The starting design is an antibody Fv that lies across a mostly helical site on a bacterial GTP-binding protein.

Target sequence: MIEKHDLHHEFPEYYDRIHELKTHDSHFARLFEEYHDLNREILRIEEGIENTTDEYLEELKKKRLLHKDKLYSMITNN

Starting Fv: VH: EVQLVESGGSVVQPGRALRLSCAASGIAIDRGNSYWVRQAPGKGLEWLGVITAHLDKTYYADSVKGRFTISRDNSKNTLYLQMNSLRIEDTAVYYCAKEWYPPDDPDSYEGVWGQGTTVTVSS VL: QSVLTQPRSVSGSPGQSVTISCTGTSSDLEKSKSISWYQQHPGKAPKFMIYDISKRPSGVPDRFSGSKSGNTASLIISGLQAEDEADYYCSSAGEGGQRVFGGGTQLTVL

A model of the two together, with the target as the first chain:
Amino acid sequence: MIEKHDLHHEFPEYYDRIHELKTHDSHFARLFEEYHDLNREILRIEEGIENTTDEYLEELKKKRLLHKDKLYSMITNN
Amino acid sequence: EVQLVESGGSVVQPGRALRLSCAASGIAIDRGNSYWVRQAPGKGLEWLGVITAHLDKTYYADSVKGRFTISRDNSKNTLYLQMNSLRIEDTAVYYCAKEWYPPDDPDSYEGVWGQGTTVTVSS
Amino acid sequence: QSVLTQPRSVSGSPGQSVTISCTGTSSDLEKSKSISWYQQHPGKAPKFMIYDISKRPSGVPDRFSGSKSGNTASLIISGLQAEDEADYYCSSAGEGGQRVFGGGTQLTVL
């Protein structure tokens, strides 16, 4: 199993920062969980485990990107 | 512990409407997909529909499409099934169910069902 | 229209293994990776036992296993115990986000 969009894998240089935010910032922790839920659902659809429409999959991917951008902004801000 | 508790089942006449509720605890209602399933007396399980976690998309079985509507209220952590134009064949125990990935165990997949609520449609 | 066919009943003795089959129409189940199994004791809600053909949720003993060959999915229960006496349902993904259940199988432990 490969987690192509795991946040730690995407931003390995920020590993300690991500860990700190996840444990001490409840807003970040909630967004982190939502990102991973989106990622797992997208992966299941792309692997053919779940069936859906192409439109639904594309909207999920847009939402994942939006969450990633929000998380990245929090990781890189002081 | 994650729990789902259905309510709102009653005895109603054909043609009437009824709204079922599914209160969630231990999990946010918008985490993972949420399903309604029913079981007529002495029969098997029948999938009715789903509301998706992230985009509020709904899909319905052909048997209830156009009559039943799934919704949720995140502020009350509650899933709903609005049943319109009820028929005698809608008599069943109605279950809500959720399936999701736990945030602290991403390789696990979990599922939970409520205890069910009984709807009886009779004249 | 997808239909999942299960035997009406199967039986086994404590300690033995039993297999419950779930056969679909030719192309739908054969290609499906989203096959689940549920256990239901009388008067109780179903319990999630197997997902994605062969994977177990947390808390489900490893004596429950799943497989698929061609257009037939199987639930295998080894080391049969009295509490395994229940109804068992397979389920598969359908078109457009829908799901379908099999008709159910009554397992008797003798």

Numbering runs sequentially along each chain. Every structure and every effect on binding described here is a computational prediction rather than a measurement.

The heavy chain covers the helices. In CDR-H1, Arg31 forms salt bridges with target Glu33 and Asp37. In CDR-H2, Thr52, His54, Leu55 and Lys57 gather around target Leu38, Tyr56 and Leu60, while Tyr101 of CDR-H3 lies against target Arg40 and Arg44. Light Asp52 also pairs with Arg44, and light Lys33 and Ser34 rest on Ile49, in a target loop that runs from Gly48 to Thr53.

Relative to the starting design, heavy N33K/light G97F is predicted to strengthen the interaction. Heavy Asn33 only grazes target Glu41, whereas the longer, positive lysine forms a salt bridge with target Glu50. In CDR-L3, a glycine that hardly meets the target becomes a phenylalanine packed on its Thr52 and Tyr56. Either could explain the gain, and both are carried forward.

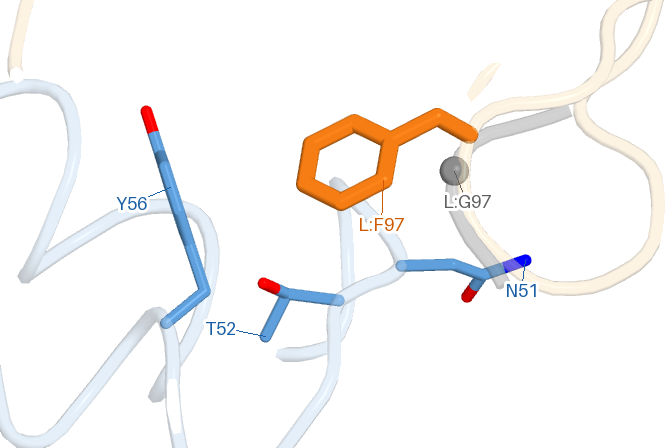
Light G97F beside target Asn51, Thr52 and Tyr56, with the old side chain gray, the new one orange and the target's residues blue. Dashes in these pictures mark polar contacts in a single prediction; some don't hold up in repeat predictions, and the text doesn't count them.

The heavy T52F/light K33I variant is predicted to bind far worse. Beforehand, heavy Thr52 packs on target Tyr56, and light Lys33 lies on Ile49 and hydrogen-bonds to the backbone of Glu47. Isoleucine cannot donate that bond, and phenylalanine may be too large for the threonine's place. The mutant cannot be placed reliably on the target, so these remain guesses, and both mutations are dropped.

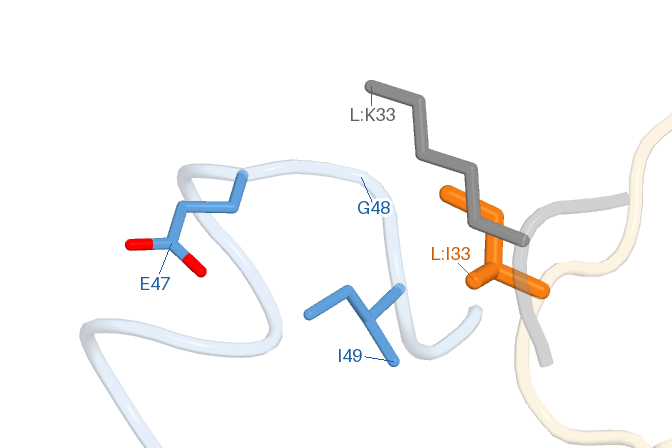
Light K33I with target Glu47, Gly48 and Ile49.

With light A93N/G96H, the predicted affinity improves over the best design so far. Both original CDR-L3 residues only skim the target loop. Asn93 does little more, but His96 packs on target Thr53, and both it and light Phe97 make main-chain hydrogen bonds with target Asn51. A closer fit between the two loops is the likely benefit, and the pair is kept.

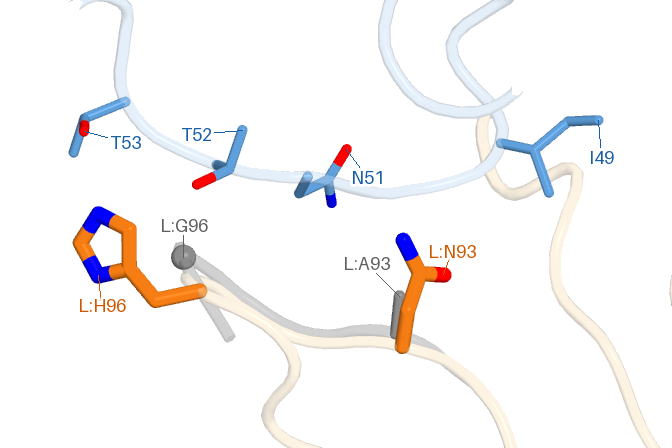
Light G96H and A93N with target Ile49, Asn51, Thr52 and Thr53.

In a word, the prediction for heavy L55D/light S34M is neutral. The short, charged aspartate gives up the leucine's packing on target Tyr56, Glu59 and Leu60. The methionine keeps the serine's contact with Ile49 and extends to Glu50, and heavy Lys33 picks up a salt bridge to target Glu41. Gains and losses may cancel, and neither mutation is retained.

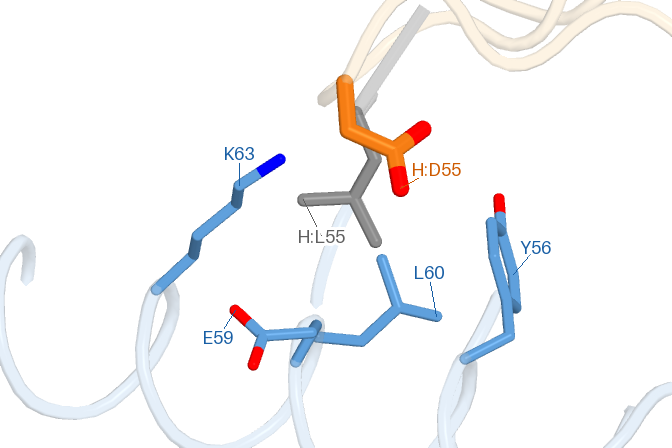
Heavy L55D with target Tyr56, Glu59, Leu60 and Lys63.

Heavy Y59R/light S34N leaves the modelled binding about where it was. Heavy Tyr59 is marginal, brushing target Thr52 and Tyr56, and the arginine finds no lasting partner. Light Asn34 adds a hydrogen bond to the backbone of target Ile49, but light His96 loses its bond to Asn51. The best design so far stands.

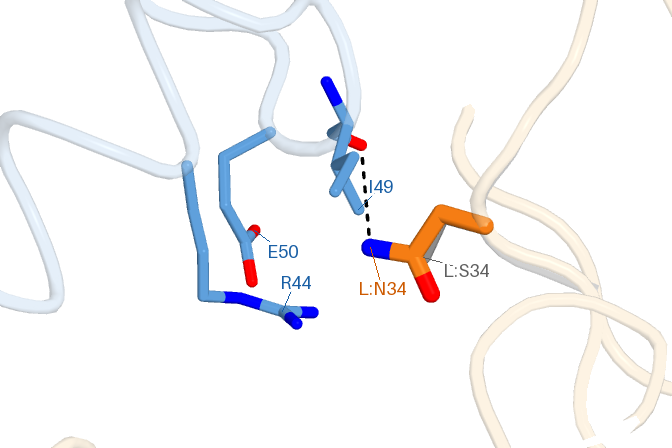
Light S34N with target Arg44, Ile49 and Glu50.

With heavy Y109W/light E95G, the complex is predicted to form more readily. Heavy Tyr109 scarcely reaches target Arg44, and the tryptophan has no consistent contact. Light Gly95 makes a backbone hydrogen bond to target Asn51, which the glutamate only grazed, although His96 loses its own. The contacts explain little here; a more flexible loop, or one less negative charge near an acidic surface, might help. Both mutations go forward.

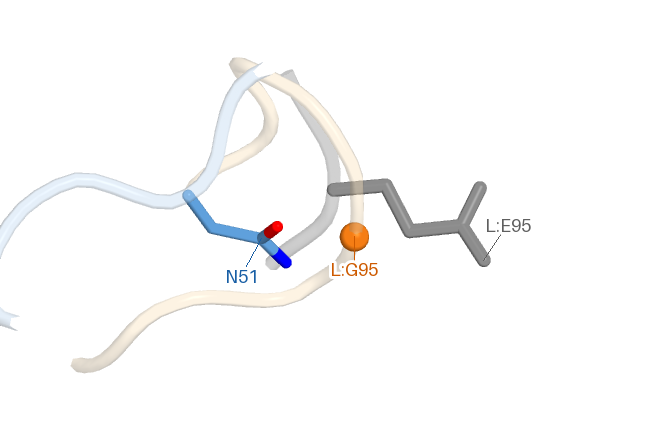
Light E95G with target Asn51.

Against the best design so far, heavy G32Y/light Q98R is expected to weaken the interaction. The tyrosine packs on target Asp37, which the glycine hardly reached, and light position 98 stays off the target with either side chain. Backbone hydrogen bonds are lost from heavy Pro102 to target His36 and from light Gly95 to Asn51. That suggests a shift in the neighbouring loops, but we cannot say which mutation causes it. The pair is set aside.

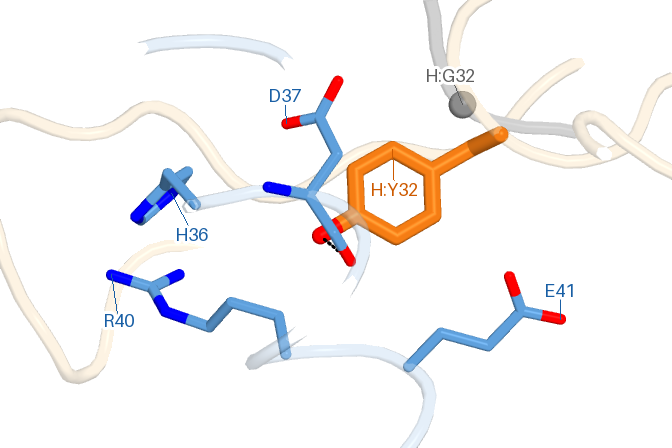
Heavy G32Y with target His36, Asp37, Arg40 and Glu41.

The heavy H54V/P103D variant is expected to bind about as well as the best design so far. Valine keeps the histidine's packing on target Leu38 and Lys63 and adds Glu34, while position 103 only brushes target His36 as either residue. Heavy Lys57 gains a salt bridge to target Glu59, but heavy Thr52 comes off Tyr56. This looks like an even trade, and it is not adopted.

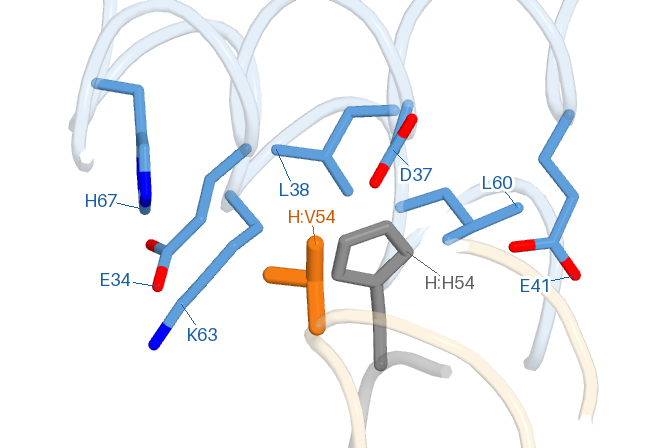
Heavy H54V with target residues including Glu34, Leu38 and Lys63.

For heavy H54F/light H96S, the computed affinity holds steady. Phenylalanine covers more than histidine did, adding target Asp37 and Leu60 and a backbone hydrogen bond to Tyr56. The small serine, meanwhile, gives up packing on target Thr52 and Thr53. One change may offset the other, or both positions may simply be tolerant. Neither is kept.

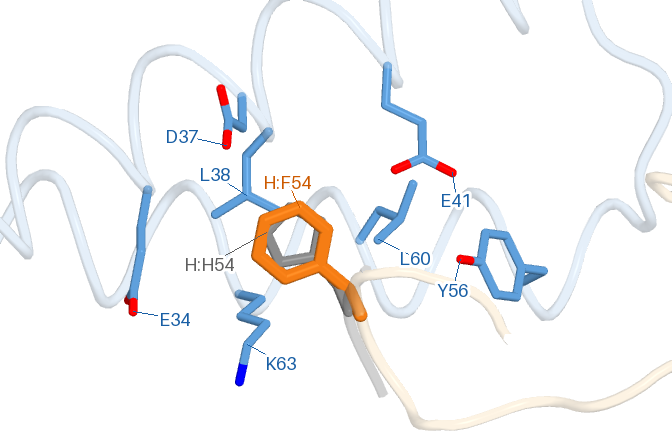
Heavy H54F with target residues including Asp37, Leu38, Tyr56, Leu60 and Lys63.

My one-word summary of the prediction for light S34G/F97L is unchanged. Glycine loosens the contact with target Ile49, which light Asp52 now packs against. Leucine reproduces the phenylalanine's packing on target Thr52 and Tyr56 and its main-chain bond to Asn51, so an aromatic ring seems unnecessary at position 97. Ser34 and Phe97 stay in the design.

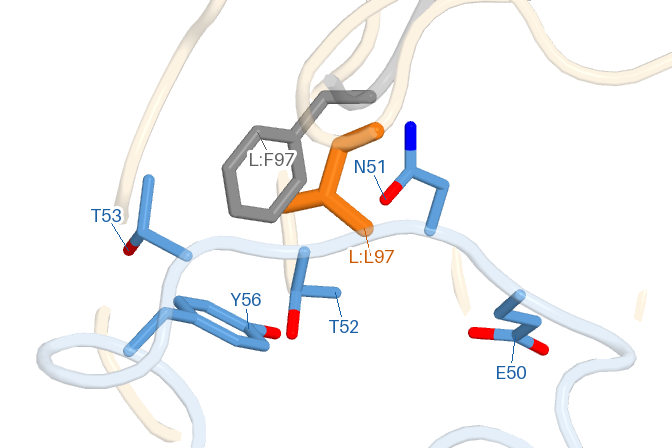
Light F97L with target Glu50, Asn51, Thr52, Thr53 and Tyr56.

Light N93A/H96A/F97G is predicted to make the Fv a much weaker binder. By now Asn93 hydrogen-bonds to the backbone of target Ile49 and packs on Asn51, and alanine does neither. Ala96 keeps target Thr52 but loses Thr53. Gly97 retains the main-chain bond to Asn51 but has no side chain to lay on Thr52 and Tyr56. These CDR-L3 side chains appear to matter as a group, though their shares cannot be separated, and all are left in place.

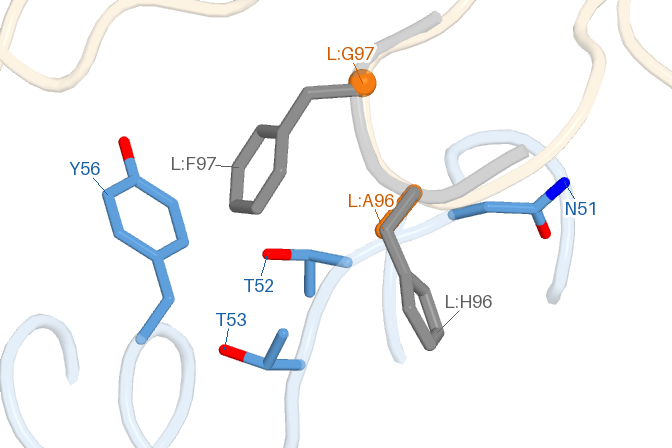
Light H96A and F97G with target Asn51, Thr52, Thr53 and Tyr56.

With heavy G32Y/H54V and light G94V, the modelled complex forms more readily. This time Tyr32 goes well beyond the glycine's glancing contact: it packs on target Asp37, Arg40 and Glu41, and hydrogen-bonds to Asp37 through its backbone and to Glu50 through its hydroxyl. Val54 again adds target Glu34 to Leu38 and Lys63, while light position 94 makes no stable contact before or after. Heavy Lys33 and Lys57 gain salt bridges to target Glu41 and Glu59 respectively, although heavy Arg31 loses its bridge to Glu33. Neither heavy mutation brought a gain in its earlier pairing, so the benefit seems to depend on the combination. All three are carried forward.

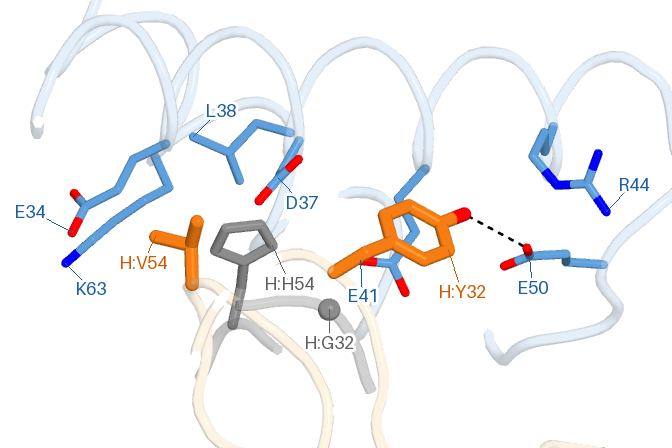
Heavy H54V and G32Y with target residues including Glu34, Asp37, Leu38, Glu41, Glu50 and Lys63.

Compared with this new best, heavy K33R/L55E/Y101W gives a weaker predicted interaction. Arginine preserves the lysine's salt bridges to target Glu41 and Glu50. Glu55, however, loses the leucine's packing on target Tyr56, Leu60 and Lys63 and sits close to the like charge of Glu59. Trp101 still lies on target Arg40 and Arg44 but lacks the tyrosine's hydrogen bond to Arg44. Positions 55 and 101 are the likelier culprits, and the variant is discarded.

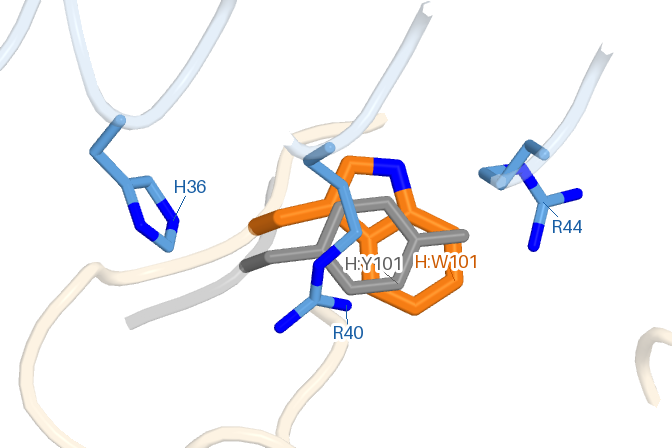
Heavy Y101W with target His36, Arg40 and Arg44.

The heavy D30N/R31K variant is predicted to bind worse. Locally it looks attractive: asparagine removes a negative charge near target Glu34, and lysine forms salt bridges with both Glu33 and Asp37, where arginine packed on the first and paired with the second. But heavy Tyr32 loses its backbone bond to target Asp37, Lys33 its bridge to Glu41, and Val54 its packing on Glu34. The disturbance to these neighbours may outweigh the better charge match, and Asp30 and Arg31 stay.

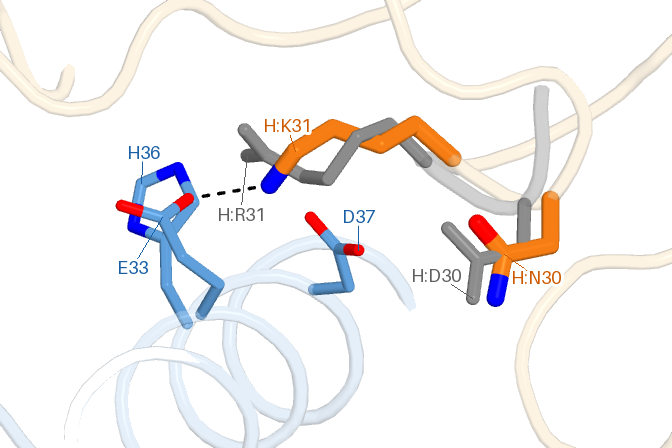
Heavy R31K and D30N with target Glu33, His36 and Asp37.

For heavy L55R/light S34D, the predicted affinity declines sharply. Arg55 forms a salt bridge with target Glu59 but abandons Tyr56, Leu60 and Lys63, and heavy Tyr32 again loses its bond to Asp37. Light Asp34 packs on target Ile49 as serine did, but brings a negative charge toward a loop flanked by Glu47 and carrying Glu50. Since aspartate at heavy 55 was tolerated in an earlier pairing, lost leucine packing may not be the whole explanation. Neither mutation is kept.

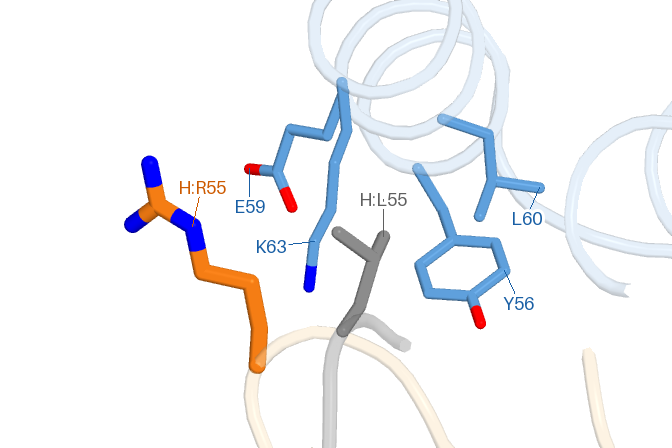
Heavy L55R with target Tyr56, Glu59, Leu60 and Lys63.

The best design overall carries heavy G32Y/N33K/H54V/Y109W and light A93N/G94V/E95G/G96H/G97F. It is predicted to bind far better than the starting Fv, with a confidently modelled interface.

Final Fv: VH: EVQLVESGGSVVQPGRALRLSCAASGIAIDRYKSYWVRQAPGKGLEWLGVITAVLDKTYYADSVKGRFTISRDNSKNTLYLQMNSLRIEDTAVYYCAKEWYPPDDPDSWEGVWGQGTTVTVSS VL: QSVLTQPRSVSGSPGQSVTISCTGTSSDLEKSKSISWYQQHPGKAPKFMIYDISKRPSGVPDRFSGSKSGNTASLIISGLQAEDEADYYCSSNVGHFQRVFGGGTQLTVL

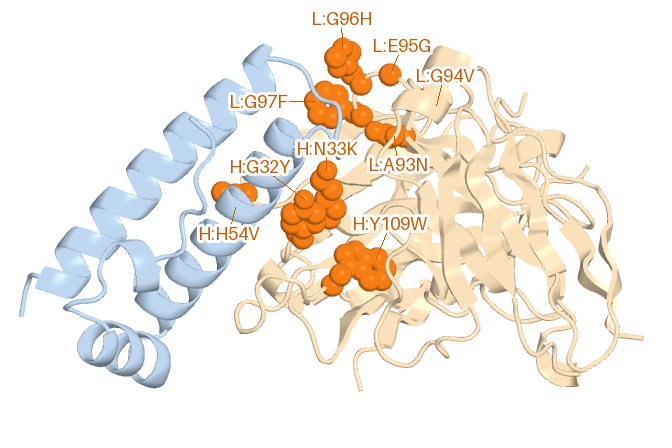
The whole final complex, with the target pale blue, the binder pale orange and the side chains that differ from the start as orange spheres.

The predictions favor a binder that holds the target's helices and its loop together, although every mutation was tried in company and the preferences at single positions are inferred. The acidic stretch of Asp37, Glu41 and Glu50 is best met by arginine at heavy 31 and lysine at heavy 33, with tyrosine packed between them in the final combination. Target Arg40 and Arg44 suit a tyrosine at heavy 101, supported by light Asp52. The patch around target Leu38, Tyr56 and Leu60 takes a small residue at heavy 52, leucine at heavy 55 and any of several side chains at heavy 54, with heavy Lys57 pairing with Glu59 at its edge. On the target loop, the predictions favor hydrogen-bond donors at light 33 and 93, histidine or another modest contact at light 96, and a sizeable hydrophobic side chain at light 97 against Thr52 and Tyr56.

The changes to avoid are paring back the CDR-L3 side chains together, and enlarging heavy 52 while removing light Lys33. Charged residues at heavy 55 never came with a predicted gain, and an acid at light 34 is suspect, whereas uncharged replacements there were tolerated. A new salt bridge is no guarantee against this target when it comes at the expense of the surrounding packing and hydrogen bonds.